Engineer: The target is the YCII-related domain-containing protein from Ignavibacteria: MKYVMLFSLFVTSFMFSQDMSNMREYYFVELLRIPNRPVLDSATVMNIQTAHLNNIDSLYKAGKLVLAGPFGDNKGGGIFILKANSFEDAVKMCESDPAIKNGRLNYKIRPWWTDKTMFTSEKD

The starting nanobody, numbered sequentially rather than by an antibody scheme, is: QVQLVESGGGLVQPGRSLRLSCAASGYSISRKVLAWYRQAPGKQRELVASITILDITNYADSVKGRFTISRDNGKNTVYLQMNSLKPEDTAVYYCNVDTNTYWGQGTQVTVSS

Computed backbone of the complex, before any changes:
């Protein structure tokens, strides 16, 4: 009993100390489809979508977008996880997105903390 | 407690103007996306106008050139200036703060002869 309790306290203290050194502020962005959007021709919609995907790729390659993806419930929208120097920097990244600029999506943005080592590249 | 109080609605003749206000309390509109929606009887709620954190505006095609969304962060208030009103603008108008997070109770706008 004593050693189990002492072991648990020691492990908790050790994990807490090391985990906090890797904690980092990111920005969680929820992207939301605007309902009843103006009807645009399919070429215009495709161009905006392509520009949106190119922006995602560009931010990812610059190390500014850590994760992105659509919601899987067929209701549209999705999330970004942004790495930015400030809230204002993250806002500029969002508002440079072609889907947001062209009124296809709105967004919510919140500061978000996690362990930076939780992000790993899946290979194979 | 978050409260959004819309005002400025009413009955007006076609061609006239109204200015809607939405005063927020218990929640700052600074650093938030803001919008006005409207809902006419028997129709779905639709976006009328939105304004981003960096003041990029978007409008429904039916109101573009006639309506203007603006914000005053100091007064914690979002506005909708509605010019050249038409009967099809008749609806309950709702302010929306922080992209679908908080909604006002709505203010009626009626445009008729």
């Amino acid at each position: 009993m004593k050693y189990v309790m002492l072991f648990s306290l020691f492990v908790t203290s050790f994990m807490f100390s090391q985990d906090m050194s890797n904690m980092r502020e990111y920005y969680f962005v929820e992207l939301l489809r605007i309902p009843n959007r103006p009807v645009l021709d399919s070429a215009t919609v495709m161009n905006i979508q392509t520009a949106h995907l190119n922006n995602i790729d560009s931010l990812y390659k610059a190390g500014k977008l850590v994760l992105a993806g659509p919601f899987g419930d067929n209701k549209g929208g999705g999330i970004f996880i942004l790495k930015a120097n400030s809230f204002e920097d993250a806002v500029k990244m969002c508002e440079s997105d072609p889907a947001i600029k062209n009124g296809r999506l709105n967004y919510k943005i919140r500061p978000w903390w996690t362990d930076k080592t939780m992000f790993t590249s899946e290979k194979d | 407690q978050v409260q959004l109080v819309e005002s400025g609605g009413g009955l007006v003749q076609p061609g006239r103007s109204l200015r809607l206000s939405c005063a927020a309390s218990g929640y700052s509109i600074s650093r938030k996306v803001l919008a006005w929606y409207r809902q006419a009887p028997g129709k779905q709620r639709e976006l009328v106008a939105s304004i981003t954190i960096l003041d990029i505006t978007n409008y429904a095609d039916s109101v573009k050139g006639r309506f203007t969304i603006s914000r005053d962060n100091g007064k914690n208030t979002v506005y909708l200036q509605m010019n050249s009103l038409k009967p099809e603008d008749t609806a309950v108008y709702y302010c929306n703060v922080d992209t679908n997070t908080y909604w006002g109770q709505g203010t009626q706008v009626t445009v008729s002869s």

Analyst: All structures and binding changes here are computed predictions, not measurements.

Engineer: I only have budget for mutations that improve binding. Does T99H in the binder qualify?

Analyst: It doesn't; predicted binding drops sharply. In CDR3, T99 rests against target L32, N106, Y107 and K108 and hydrogen-bonds to the Y107 backbone. Histidine yields no reliable pose, perhaps because its ring is too bulky there.

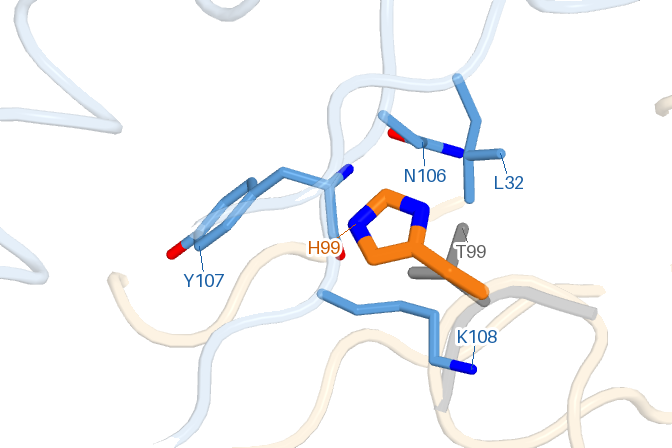
T99H laid onto the earlier pose, with the old side chain gray, the new one orange, and target L32, N106, Y107 and K108 blue. Each close-up shows one of several predicted models, with close polar atoms joined by dashes; the description keeps to bonds found in a majority of the models.

Engineer: Does I56T loosen the binder's hold?

Analyst: No, the predicted hold is about the same. I56 in CDR2 only grazes target E95 and K101, and threonine still brushes E95, so little seems at stake. The starting design remains our template, the best so far.

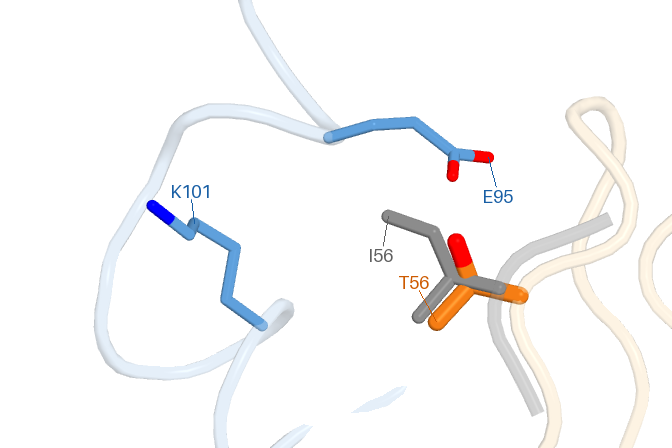
I56T beside target E95 and K101.

Engineer: True or false: relative to the template, L54Y favors binding.

Analyst: False; it strongly disfavors predicted binding. L54 in CDR2 lies against V91, K92 and E95 on a target helix, with a backbone hydrogen bond to E95. The tyrosine design cannot be placed confidently, suggesting that a large ring fits poorly.

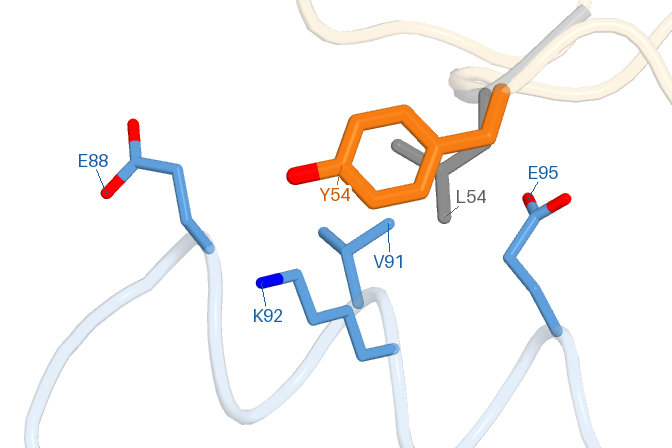
L54Y beside target E88, V91, K92 and E95.

Engineer: Briefly, what is the binding consequence of D55G?

Analyst: Predicted improvement. D55 in CDR2 makes no consistent contact, and glycine only skims target E95. However, binder I56 now settles against target E95 and K101, while framework R45 loses its backbone hydrogen bond to target N36. Glycine may let the loop adjust, or removing a negative charge near E95 may help. D55G joins the template.

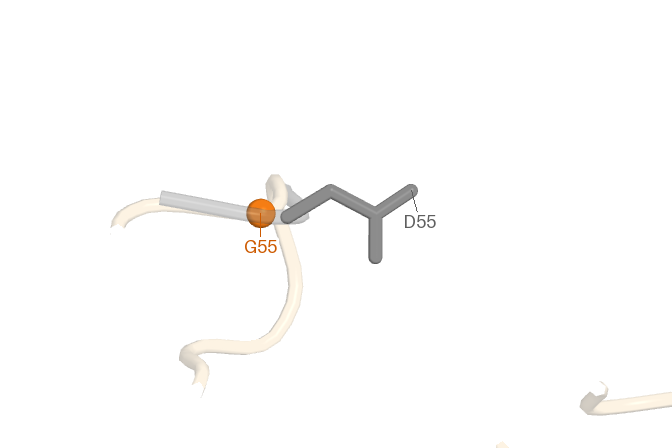
D55G, with no target residue close enough to be drawn.

Engineer: Does T99H compromise binding on this new template?

Analyst: Yes, severely, in the prediction. Binder T99 still touches target L32, N106 and K108 and bonds to the Y107 backbone, and histidine again leaves the pose uncertain. The CDR2 change apparently does nothing to accommodate it.

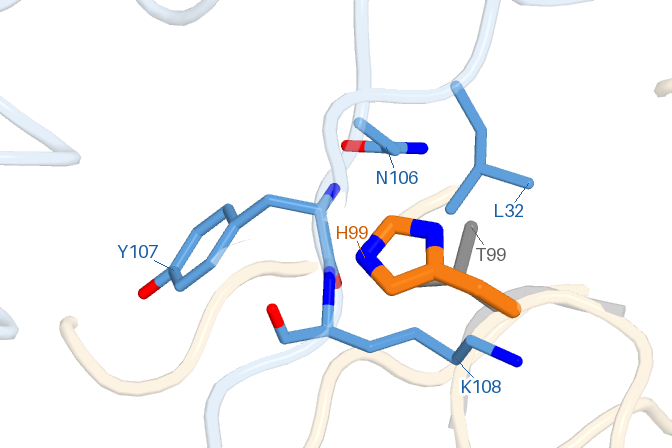
T99H laid onto the earlier pose, with target L32, N106, Y107 and K108.

Engineer: Is the D98R design a stronger or weaker binder than the template?

Analyst: Much weaker, as modelled. D98 in CDR3 sits against target K108, and with arginine no dependable pose emerges. Replacing a negative charge with a positive one beside lysine plausibly causes repulsion.

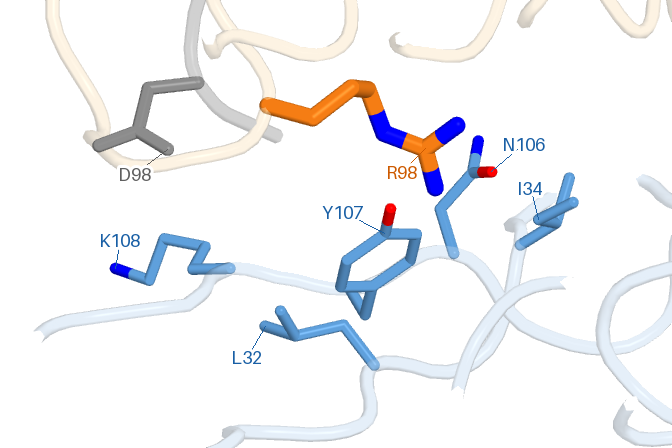
D98R laid onto the earlier pose, with target L32, I34, N106, Y107 and K108.

Engineer: Does R31K earn a place in my budget?

Analyst: It doesn't; expected binding falls steeply. R31 in CDR1 leans on target F87 and forms a salt bridge with E88. Lysine keeps both interactions, though binder I56 loses its packing against target E95. The contacts don't explain so large a drop.

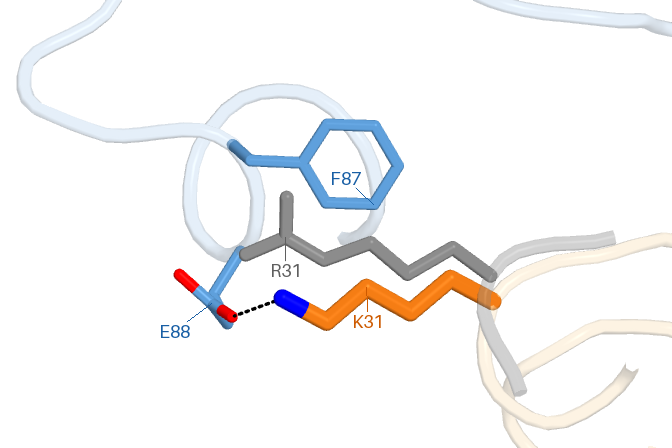
R31K beside target F87 and E88.

Engineer: Does I56R reduce the hold on the target?

Analyst: Yes, the predicted hold is reduced. Binder I56 lies against target E95 and K101. Arginine keeps the K101 contact and forms a salt bridge with E95, and binder T52 gains contact with target Y107. But binder L54 loses its backbone hydrogen bond to E95, which may outweigh those gains.

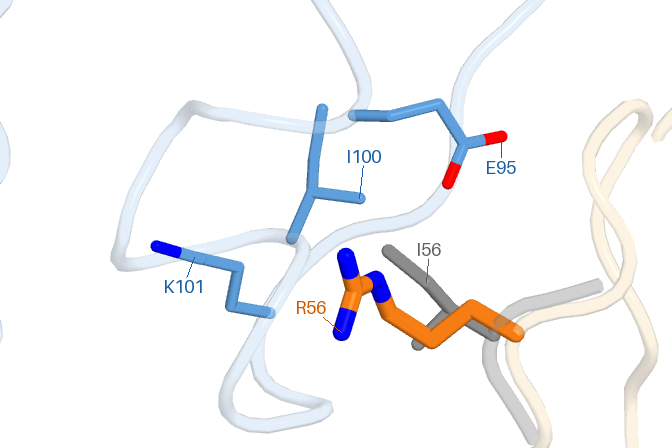
I56R beside target E95, I100 and K101.

Engineer: True or false: T101E favors binding.

Analyst: True, according to the prediction. T101 in CDR3 hydrogen-bonds to target K108, whereas glutamate forms a salt bridge with it, as binder D98 now does too. Pairing that lysine with acidic side chains probably helps.

The change also spreads. Binder Y37 and N58 gain hydrogen bonds to the backbones of target P35 and K101, respectively, while binder I53, I56 and D61 lose their respective packing against target F87, E95 and P38. The template now carries D55G and T101E.

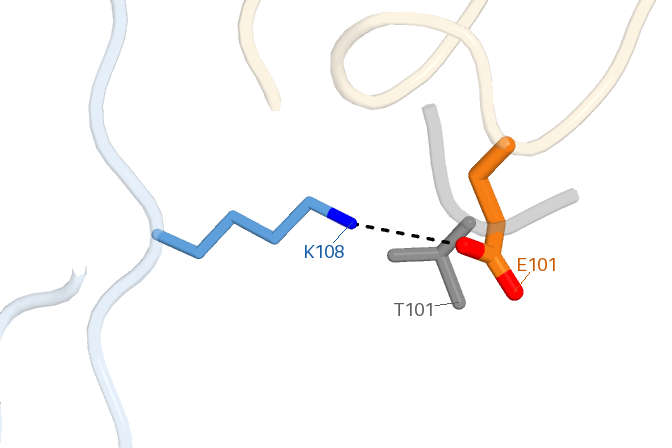
T101E beside target K108.

Engineer: Sum up what R31F does to binding.

Analyst: Predicted decline. Phenylalanine preserves this CDR1 position's contact with target F87 but loses the salt bridge to E88. That loss may matter, though lysine keeps the bridge and still fares badly, so something particular to arginine seems preferred.

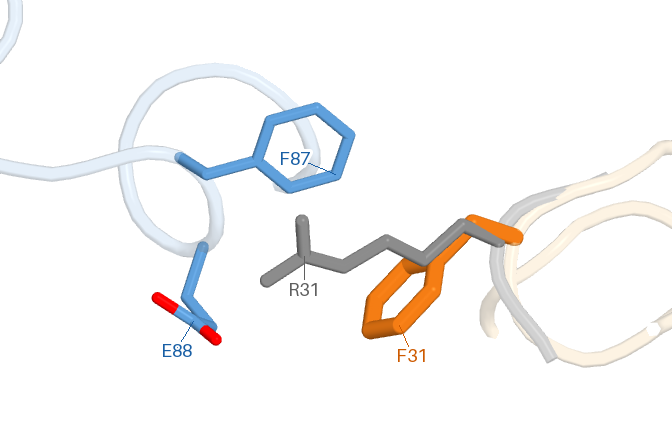
R31F beside target F87 and E88.

Engineer: Does I53R compromise binding relative to the template?

Analyst: Yes, computed binding suffers greatly. I53 in CDR2 nestles against target V91 and Y107 and makes a backbone hydrogen bond to E95. Arginine gives no trustworthy pose, and a long, charged side chain probably suits this hydrophobic patch poorly.

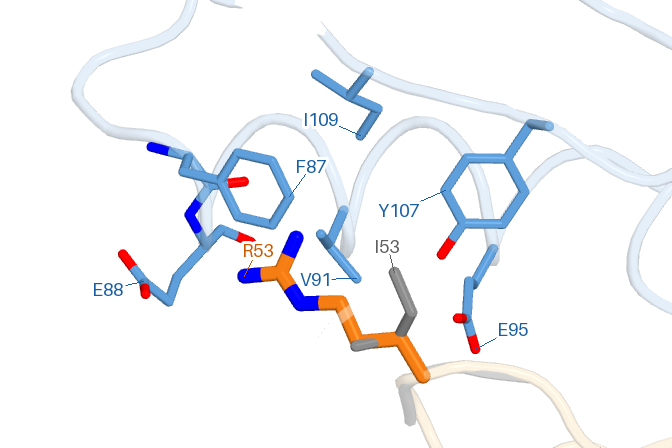
I53R laid onto the earlier pose, with target F87, E88, V91, E95, Y107 and I109.

Engineer: Does L54M make a stronger or weaker binder?

Analyst: Weaker, by prediction. Methionine retains leucine's contacts with target V91, K92 and E95, including the backbone hydrogen bond, so the contacts offer no explanation. Its more flexible side chain may be costlier to hold in place.

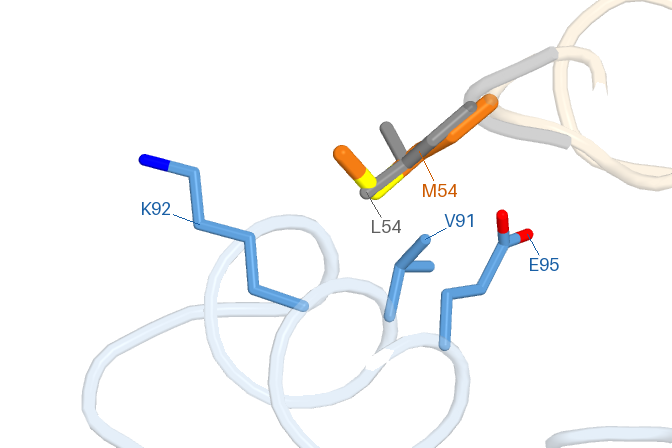
L54M beside target V91, K92 and E95.

Engineer: Does I53F qualify as an improvement worth paying for?

Analyst: It doesn't; modelled binding goes far down. Where binder I53 fits against target V91 and Y107, phenylalanine leaves the complex without a confident arrangement. Being hydrophobic is apparently not enough, and the rigid ring may be too large.

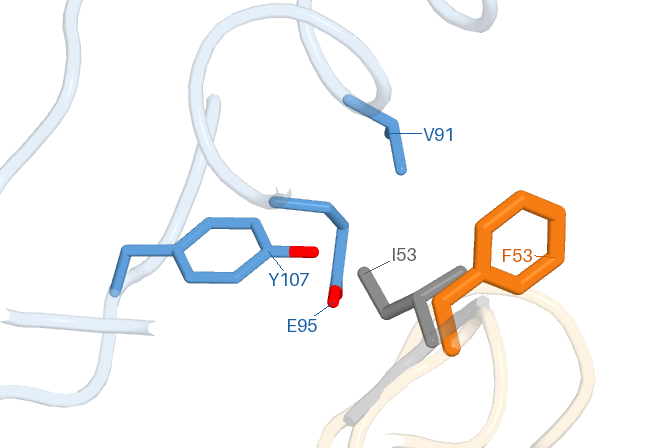
I53F beside target V91, E95 and Y107.

Engineer: Does L54Y loosen the hold of the current template?

Analyst: Yes, the expected hold is again far weaker. Binder L54 still lies along target V91, K92 and E95, and tyrosine still gives no reliable pose. The adopted mutations don't appear to make room for it.

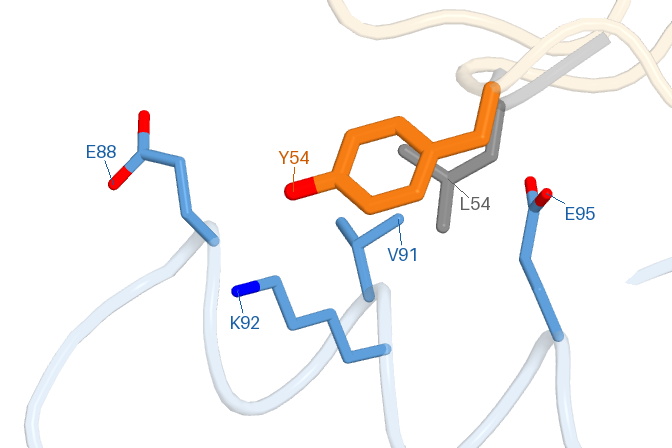
L54Y with target E88, V91, K92 and E95.

Engineer: True or false: I53L favors binding.

Analyst: False; predicted binding is essentially unaffected. Leucine keeps the contact with target V91 and the backbone hydrogen bond to E95, while trading Y107 for F87. An aliphatic side chain of the same size seems tolerated, but the template keeps I53.

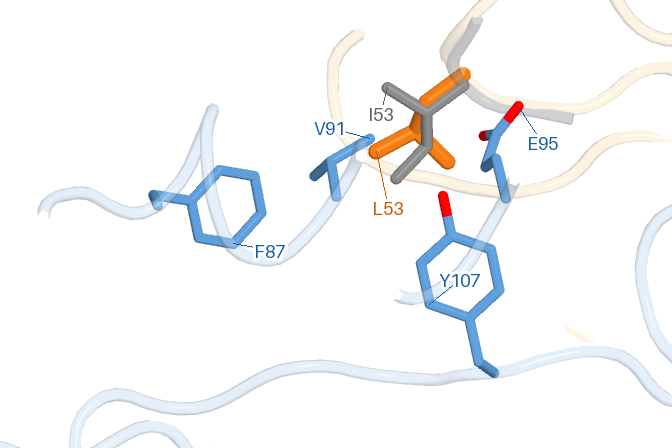
I53L beside target F87, V91, E95 and Y107.

Engineer: What does L54F do to binding?

Analyst: A large predicted decline. Phenylalanine keeps leucine's interactions with target V91, K92 and E95 and also reaches E88, while binder I56 regains its packing against target E95. These added contacts don't account for the loss. Taken with tyrosine and methionine, the result suggests that leucine's compact, branched shape matters.

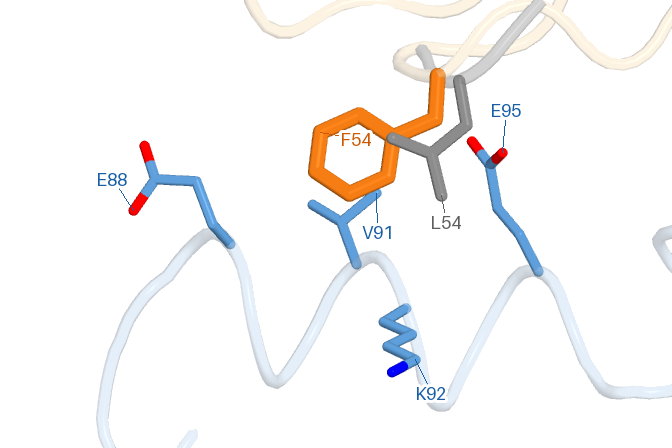
L54F beside target E88, V91, K92 and E95.

Engineer: Does T52H compromise binding?

Analyst: Yes, heavily, as computed. T52 in CDR2 both touches and hydrogen-bonds to target E95, and the histidine design has no convincing pose. A small hydroxyl-bearing side chain probably meets that glutamate in a way the larger ring cannot.

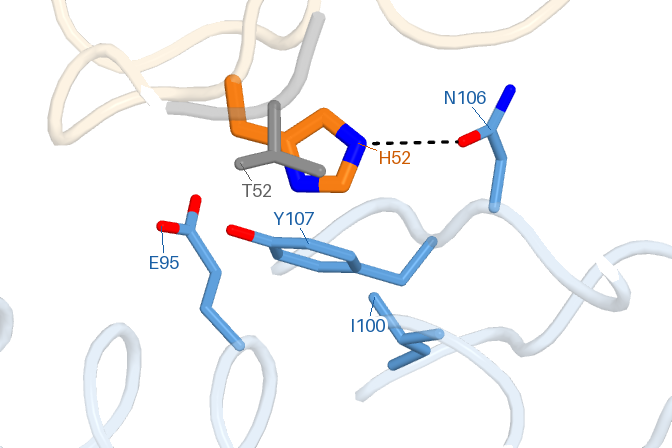
T52H beside target E95, I100, N106 and Y107.

Engineer: Is the D98Y design stronger or weaker than the template?

Analyst: It is predicted to be much weaker. Binder D98 rests on target K108, with both a salt bridge and a backbone hydrogen bond. Tyrosine makes no lasting target contact, and binder T99 loses its packing against target N106. Like the arginine result, this points to a preference for a small, acidic residue.

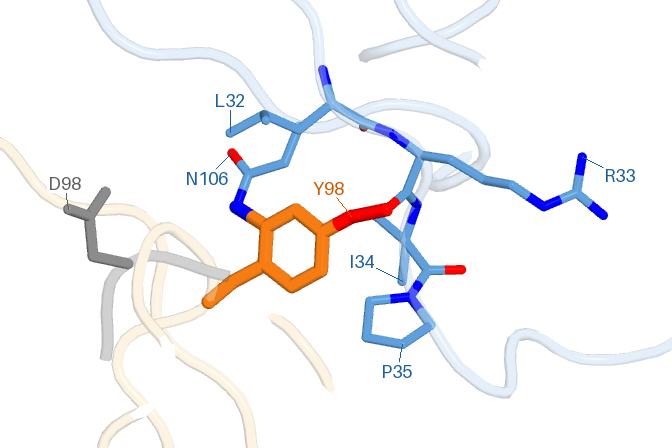
D98Y, with the old binder laid onto the new pose, beside target L32, R33, I34, P35 and N106.

Engineer: Which design is best overall?

Analyst: The one carrying D55G and T101E, which has a confidently modelled interface and is predicted to bind far better than the start: QVQLVESGGGLVQPGRSLRLSCAASGYSISRKVLAWYRQAPGKQRELVASITILGITNYADSVKGRFTISRDNGKNTVYLQMNSLKPEDTAVYYCNVDTNEYWGQGTQVTVSS

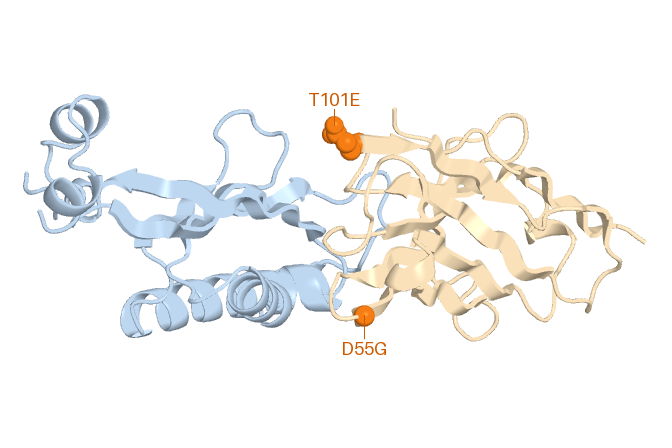
The whole final complex, with the target pale blue, the binder pale orange, and the changes D55G and T101E as orange spheres.

Engineer: What does this target want from a binder?

Analyst: The predictions favor a close CDR2 fit against the target helix bearing V91 and E95. That means threonine at binder position 52 to hydrogen-bond with E95, isoleucine or leucine at 53, and leucine at 54, with both backbone hydrogen bonds to E95 intact. Glycine is preferred over aspartate at 55.

In CDR3, they favor acidic D98 and E101 around target K108, with the small T99 against target L32 and N106. In CDR1, they favor arginine at 31, facing target F87 and E88, over lysine or phenylalanine.

They disfavor histidine at binder positions 52 and 99, aromatic rings at 53, 54 and 98, methionine at 54, and arginine at 53, 56 and 98. Matching shape and charge appears to count for more than simply adding contacts.